The target is a cytochrome c domain-containing protein from Alphaproteobacteria, and the sequence used here may be just one domain of it.

Target sequence: MFLSIIILPQVIKADDLFDLGKKIFLEKGNCTTCHTLNDANSYGNVGPNLDEIKPDIARILLAVTNGIGVMPSYEGELSKSEIIAVATYVAQITN

The starting binder is a 78-residue miniprotein: MSEKYLDKIEKALLMMGKLGKPDFKKVAAKTIKFMNKYNDGSDPSEAEFKKFLLDLAKFLPPEAREPFKKYVAYLLNN

Computed backbone of the complex, before any changes:
Amino acid sequence: MFLSIIILPQVIKADDLFDLGKKIFLEKGNCTTCHTLNDANSYGNVGPNLDEIKPDIARILLAVTNGIGVMPSYEGELSKSEIIAVATYVAQITN
Amino acid sequence: MSEKYLDKIEKALLMMGKLGKPDFKKVAAKTIKFMNKYNDGSDPSEAEFKKFLLDLAKFLPPEAREPFKKYVAYLLNN
Repeated sequence: MFLSIIILPQVIKADDLFDLGKKIFLEKGNCTTCHTLNDANSYGNVGPNLDEIKPDIARILLAVTNGIGVMPSYEGELSKSEIIAVATYVAQITN
Repeated sequence: MSEKYLDKIEKALLMMGKLGKPDFKKVAAKTIKFMNKYNDGSDPSEAEFKKFLLDLAKFLPPEAREPFKKYVAYLLNN
């Protein structure tokens, strides 16, 4: 019987969306390689310093979903909830 | 939360950026709080979801609030 595992674990671990966004930034999103964001101890310099530009949520959503320049698209890599989580995290701590 | 609600949240946040310069820190905090209530996989009621989206209008400049509320009505009917 194969039905159980996929349904439960991620939904039951409905931790704070802010914490999910930070985890995405550090790990699954691989954002630290290119961006500076002090809250995440991220000091990448290939892309913009997020603490300086203070991007709005809409700009972050578009960039993560579609990619921009050397920044890859994460559509298909991150779920919609994960994309919203990382966007709200970055917007919350930079604005 | 079901994908249809997540899609509508994303579209609403994108429209807020197009209509003006909202208080994105407050928008992010409100969105985080709302989504946390339903991260166990449950869905909001239609009334709760409508209230959440309409409450975001308060973080927009006054001239952007009615256009945003009209867009919310469109989202809720489509």

The site is mostly helical. It includes the target's hydrophobic Leu17, Phe18, Ile57, Leu61, Leu62 and Ile84, along with Lys80, Ser81, Thr88 and Gln92, and it is bordered by loop residues such as Ala14, Asp15, Asp16, Asp56 and Asn95. The binder meets it with its first two helices and the loop that follows them.

All structures and binding outcomes here come from computation, and none has been checked by experiment. Each mutant carries one or more swaps in the binder and is compared with the template, meaning the best design up to that point.

The first mutant changes asparagine 39 to glutamate, and predicted affinity falls. In the loop after the second helix, Asn39 rests against the target's Ala14 and hydrogen-bonds to the backbone of Asp15. Glu39 only grazes the target's Ile12, Lys13 and Asp15. The lost hydrogen bond may matter, as may the arrival of a negative charge near the target's aspartates. The starting design remains the template.

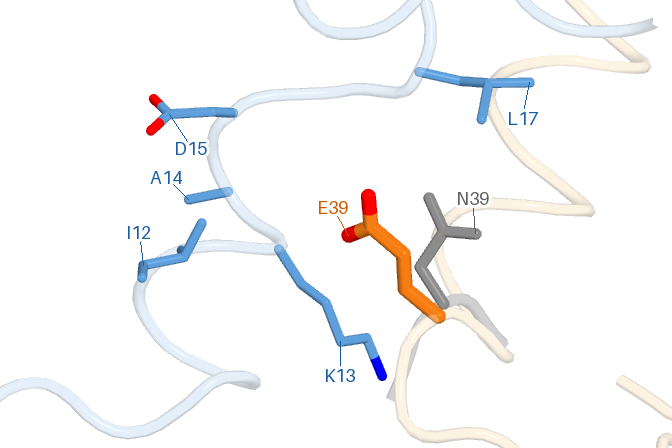
Asparagine 39 to glutamate, with the old side chain in gray, the new one in orange, and the target's Ile12, Lys13, Ala14, Asp15 and Leu17 in blue. Each close-up shows one of several predicted models, with close polar atoms joined by dashes; a bond that most other predictions lack is treated as absent in the text.

Pairing glutamate 10 to serine with phenylalanine 24 to leucine makes predicted affinity fall sharply. In the template, Glu10 on the first helix forms a salt bridge with the target's Lys80, and Phe24 on the second lies against the target's Asp56 and Ile57. The mutant cannot be placed on the target reliably, so there are no new contacts to read and no way to divide the blame. Neither swap is kept.

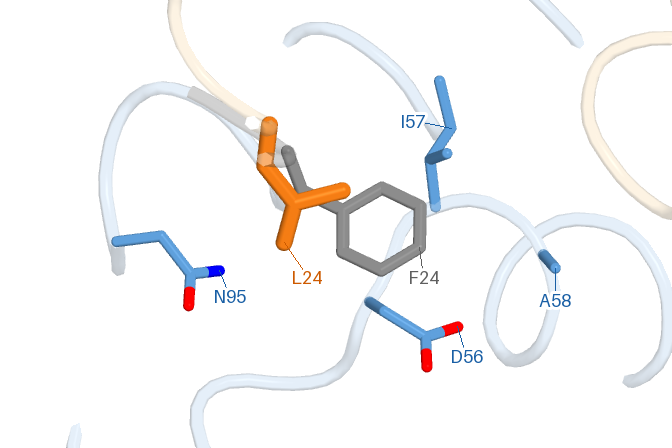
Phenylalanine 24 to leucine, near the target's Asp56, Ile57, Ala58 and Asn95.

With isoleucine 32 to leucine, predicted affinity falls. This second-helix position touches the target's Leu17, Phe18 and Thr88 with either side chain. The losses are elsewhere: the binder's Ile9 leaves Ile84, its Val27 leaves Ile57, and its Met35 leaves Ser81. Leucine has the same volume as isoleucine but branches farther from the backbone, which may be enough to change how the helices sit. The template keeps Ile32.

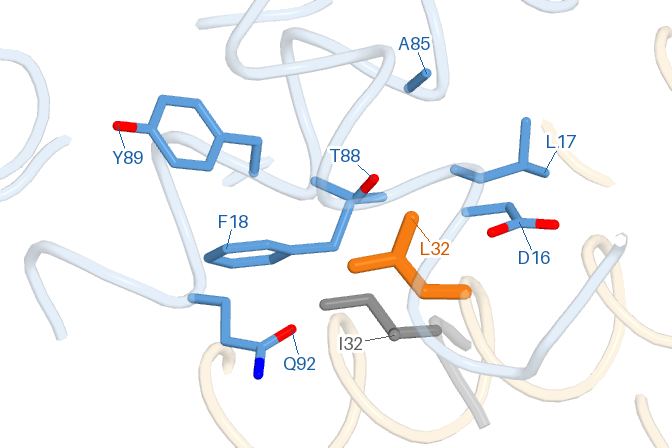
Isoleucine 32 to leucine, among target residues including Leu17, Phe18 and Thr88.

Changing leucine 13 to phenylalanine, on the first helix, leaves predicted affinity about level. The ring retains leucine's contacts with the target's Ile57 and Leu61 and also reaches Thr88. The binder's Glu10 picks up Ile84, while its Leu14 loses Leu61. There seems to be room for a larger hydrophobic group here, but gains and losses appear to cancel, and Leu13 stays.

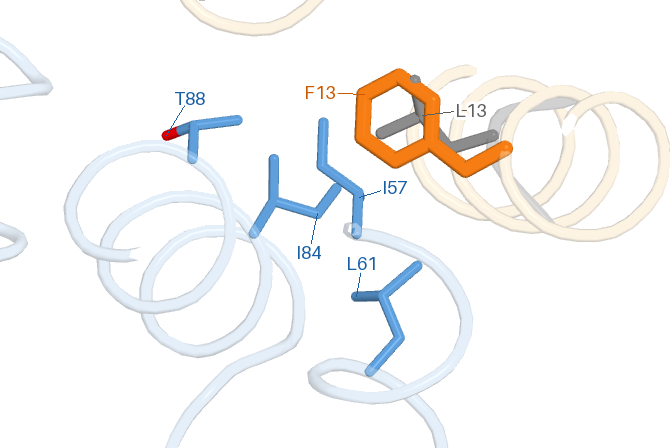
Leucine 13 to phenylalanine, with the target's Ile57, Leu61, Ile84 and Thr88.

Glutamate 3 to threonine makes no real difference to predicted affinity. Glu3, at the start of the first helix, leans on the target's Lys80, whereas the shorter threonine finds no lasting partner. Elsewhere, the binder's Lys25 gains a hydrogen bond to the backbone of Gln92. The Lys80 contact at this position is apparently dispensable, and the template is unchanged.

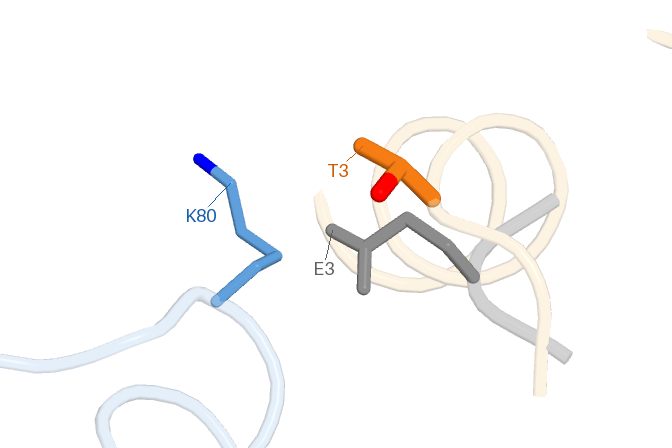
Glutamate 3 to threonine, beside the target's Lys80.

The next mutant takes leucine 6 to alanine, and predicted affinity rises. Leu6, on the first helix, touches the target's Lys80, Ser81 and Ile84, and alanine keeps Lys80 and Ser81. Around it, the binder's Glu3 gains hydrogen bonds to Ser81 and the Lys80 backbone, and its Glu10 gains one to Thr65, although its Leu13 and Val27 slip off Ile57. The smaller side chain probably lets this end of the helix settle closer to the target. This mutant becomes the template.

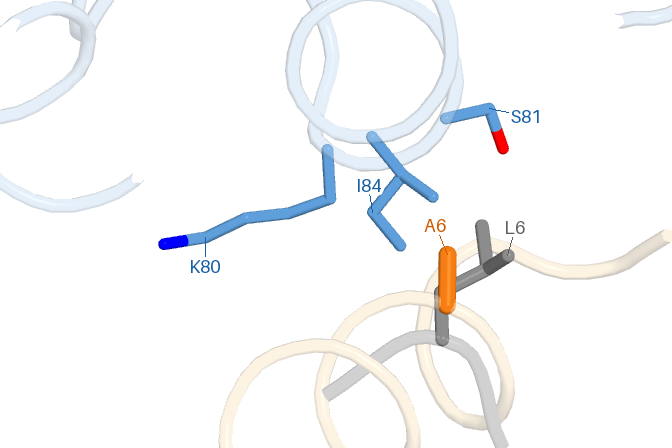
Leucine 6 to alanine, facing the target's Lys80, Ser81 and Ile84.

Asparagine 39 to glutamate comes up again, now alongside Ala6, and predicted affinity falls. The hydrogen bond to the backbone of the target's Asp15 gives way to glancing contact with Asp16 and Leu17, and the binder's Ala6 loses Ser81. The same result on two templates suggests that a carboxylate is a poor match for this acidic stretch of the target. Asn39 is retained.

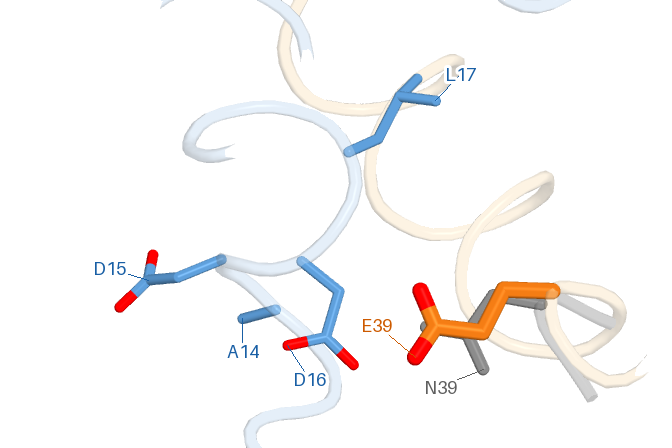
Asparagine 39 to glutamate, near the target's Ala14, Asp15, Asp16 and Leu17.

Predicted affinity rises when glutamate 10 to methionine is combined with methionine 35 to phenylalanine. In the template, Glu10 has a salt bridge to the target's Lys80 and a hydrogen bond to Thr65, but it also lies against the hydrophobic Leu61 and Ile84. Methionine gives up the polar bonds and nestles among Leu61, Lys80, Ile83 and Ile84, a setting that plausibly suits an uncharged, flexible chain. On the second helix, Phe35 covers the same Leu17, Ser81 and Ile84 as Met35, with a broader, stiffer surface. The binder's Glu3 no longer rests its side chain against Lys80. Neither swap is tested alone, so the gain belongs to the pair, and both enter the template.

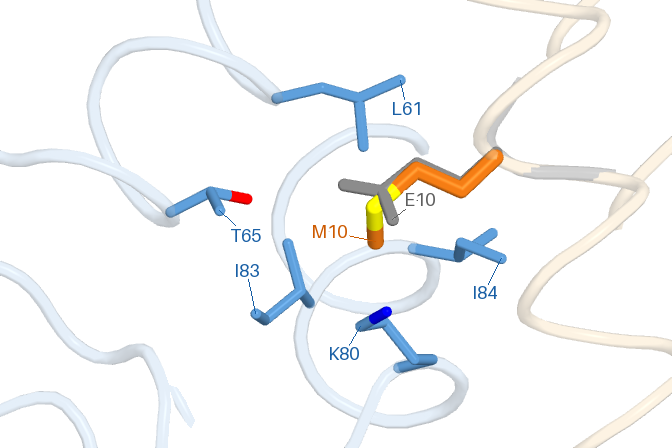
Glutamate 10 to methionine, with the target's Leu61, Thr65, Lys80, Ile83 and Ile84.

For glutamate 3 to isoleucine together with asparagine 39 to alanine, predicted affinity falls. Glu3 hydrogen-bonds to the target's Ser81 side chain and to the backbone of Lys80 and Ser81, while isoleucine makes no persistent contact. Asn39, which in this template sits against the target's Ala14 and shares a backbone hydrogen bond with it, gives way to an alanine that only brushes Lys13. The binder's Ala6 also loses Lys80 and Ser81, and its Lys25 loses a hydrogen bond to the Asn95 backbone. Several edges of the interface seem to loosen together, and both swaps are dropped.

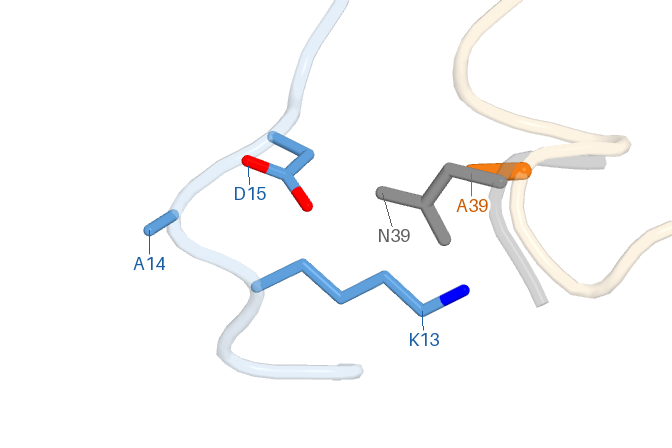
Asparagine 39 to alanine, near the target's Lys13, Ala14 and Asp15.

Another double mutant, leucine 14 to isoleucine with asparagine 39 to alanine, holds predicted affinity roughly steady. On the first helix, Ile14 keeps the target's Leu61 and Leu62 but misses Ala58. Ala39 again gives up the hold on Ala14, only skimming it and Lys13, and the binder's Glu3 regains side-chain contact with Lys80. Alanine at 39 is thus tolerable in this pairing, which hints that it does not explain the previous fall by itself. The template stays as it is.

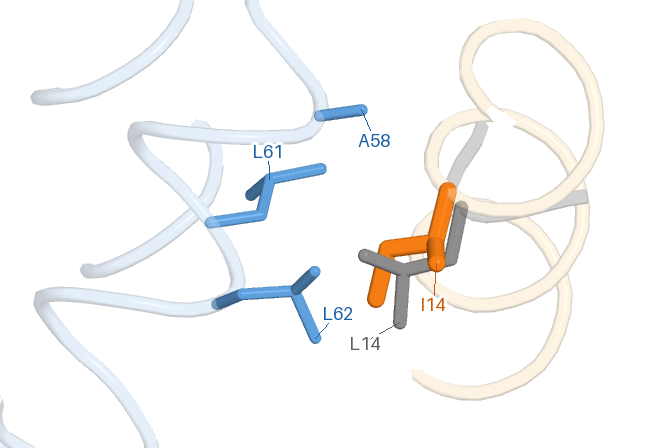
Leucine 14 to isoleucine, against the target's Ala58, Leu61 and Leu62.

Predicted affinity is much the same after alanine 29 to glutamate. Ala29, on the second helix, hydrogen-bonds through its backbone to the target's Gln92, and Glu29 has only faint contact with that residue. The position probably lies at the rim of the interface, where a long charged side chain can face solvent. The swap is not carried forward.

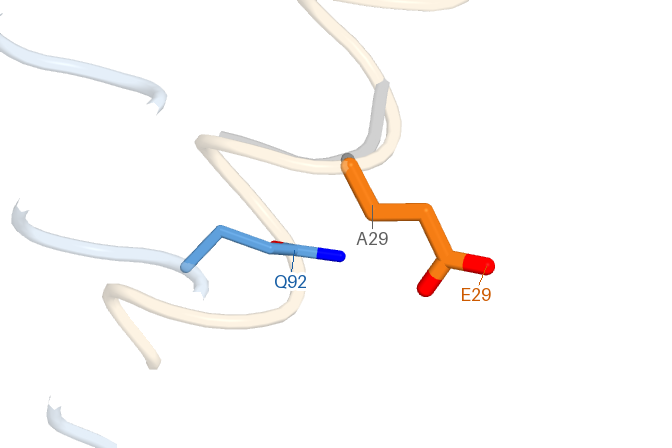
Alanine 29 to glutamate, next to the target's Gln92.

Isoleucine 32 to phenylalanine brings a steep fall in predicted affinity. Of isoleucine's partners on the target, Leu17, Phe18 and Thr88, the ring keeps only Leu17. The binder's Ala28 and Thr31 lose Thr88 as well, as though the bulkier group lifts the second helix away. Taken with the leucine mutant, this suggests a niche that is selective for shape as well as hydrophobicity. Ile32 remains.

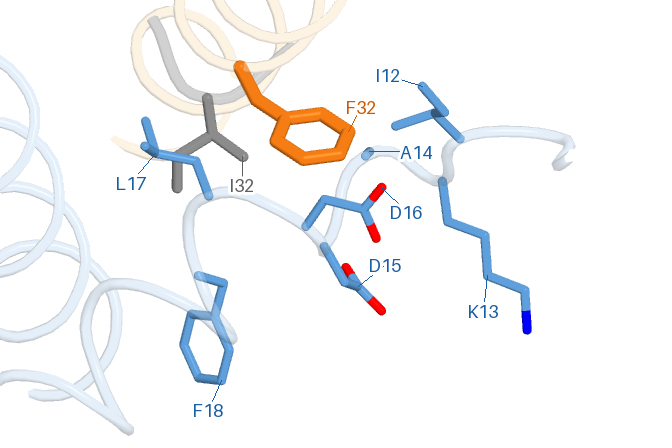
Isoleucine 32 to phenylalanine, with the target's stretch from Ile12 to Phe18.

Turning alanine 28 to serine has little effect on predicted affinity. Ala28, on the second helix, sits against the target's Thr88, and serine replaces that contact with hydrogen bonds to the Thr88 backbone and to Gln92. A hydroxyl evidently fits, but its new bonds may only repay the cost of taking it out of water. The template keeps alanine.

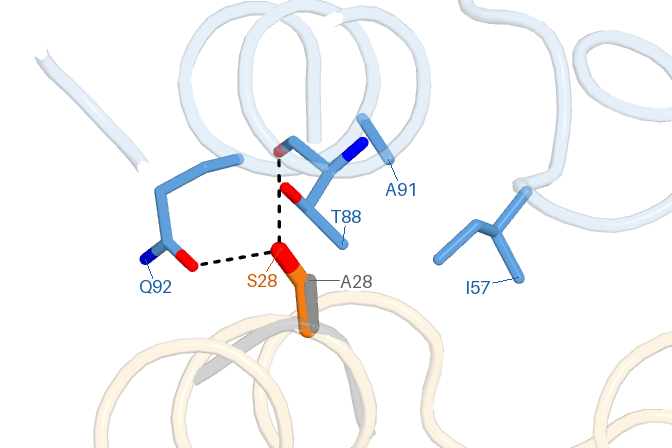
Alanine 28 to serine, with the target's Ile57, Thr88, Ala91 and Gln92.

With phenylalanine 24 to glutamine, predicted affinity rises sharply. The phenylalanine ring lies against the target's Asp56 and Ile57. Glutamine stays against Asp56, reaches Asn95 and hydrogen-bonds to the backbone of Ile57. Despite the isoleucine side chain, this corner is largely polar, and an amide can probably satisfy a backbone group that the ring could only cover. This mutant is the new template.

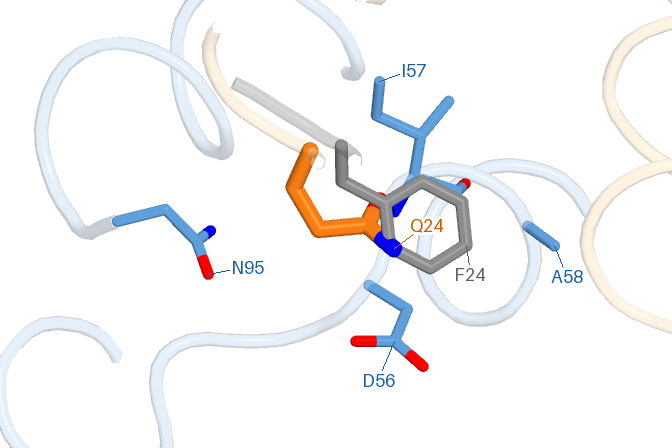
Phenylalanine 24 to glutamine, with the target's Asp56, Ile57, Ala58 and Asn95.

Alanine 28 to glutamine makes predicted affinity fall by a wide margin. In this template, Ala28 touches the target's Thr88 and Gln92, whereas glutamine leaves Thr88 and lies against Ala91 and Gln92. Its neighbours on the binder lose ground too: Gln24 parts from Asn95, Val27 from Ile57, and Lys25 from its hydrogen bond with the Gln92 backbone. A new contact between the binder's Asp7 and Lys80 does not make up for this. Since serine is tolerated here, the likely problem is size rather than polarity. Ala28 stays.

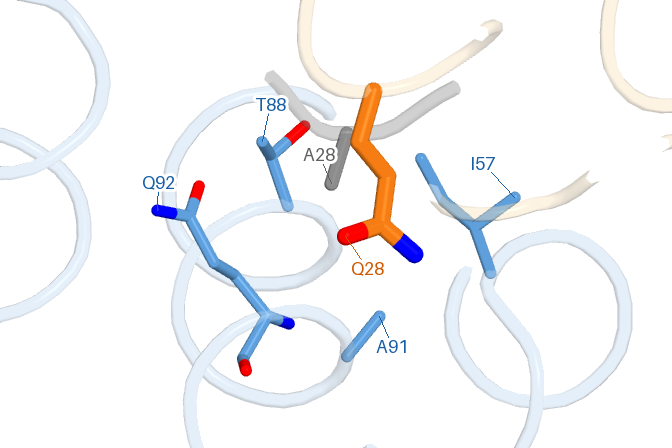
Alanine 28 to glutamine, near the target's Ile57, Thr88, Ala91 and Gln92.

A mutant with glutamate 3 to asparagine shows essentially unchanged predicted affinity. The hydrogen bonds from Glu3 to the target's Lys80 and Ser81 disappear, Asn3 makes no consistent contact, and the binder's Asp7 comes to rest against Lys80. The contacts do not clearly explain why losing those bonds costs so little, though the result agrees with the threonine mutant. The template keeps Glu3.

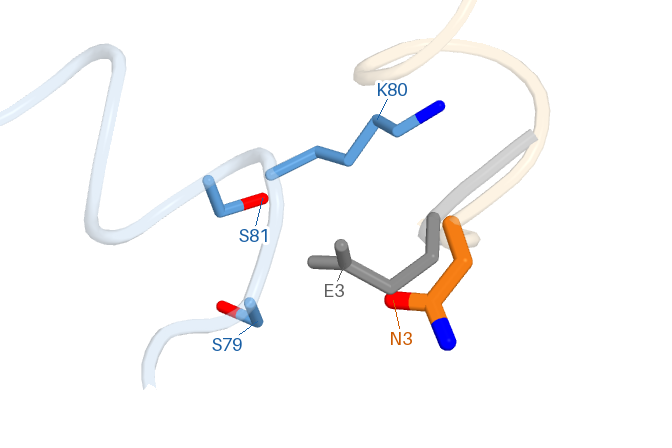
Glutamate 3 to asparagine, beside the target's Ser79, Lys80 and Ser81.

The best design overall carries leucine 6 to alanine, glutamate 10 to methionine, phenylalanine 24 to glutamine and methionine 35 to phenylalanine. Its predicted affinity is far above that of the starting binder, and its interface is modelled with confidence.

Final sequence: MSEKYADKIMKALLMMGKLGKPDQKKVAAKTIKFFNKYNDGSDPSEAEFKKFLLDLAKFLPPEAREPFKKYVAYLLNN

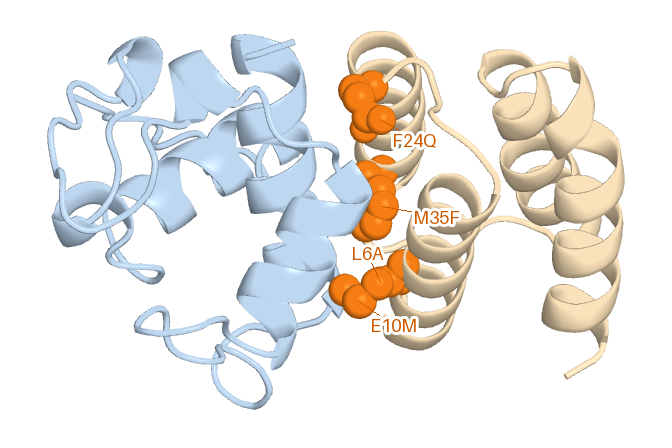
The whole final complex, with the target in pale blue, the binder in pale orange, and the side chains that differ from the start as orange spheres.

On this target, the predictions favor a hydrophobic centre with closely fitted side chains. The binder's Ile9, Met10, Leu13 and Leu14 cover the target's surface around Leu61, Leu62, Ile83 and Ile84, while its Ile32 and Phe35 meet Leu17, Phe18, Ile84 and Thr88. Position 32 does best with isoleucine, and both leucine and phenylalanine are disfavored there. Positions 13 and 14 appear more forgiving of other hydrophobic residues. Methionine at 10 and phenylalanine at 35 are supported as a pair.

Where the helices approach the target closely, the predictions favor small residues: alanine at 6, facing Lys80 and Ser81, and alanine or serine at 28, facing Thr88 and Gln92, where glutamine should be avoided. At the edges they favor neutral amides. Glutamine at 24, bonded to the target's Ile57 backbone, gives the clearest gain of any single swap, and asparagine at 39 suits the loop around Ala14 and Asp15 better than glutamate does. The binder's Asp7, Lys25 and Asn36 add polar links in the final model but are never varied, and positions 3 and 29 accept some polar swaps with little predicted effect.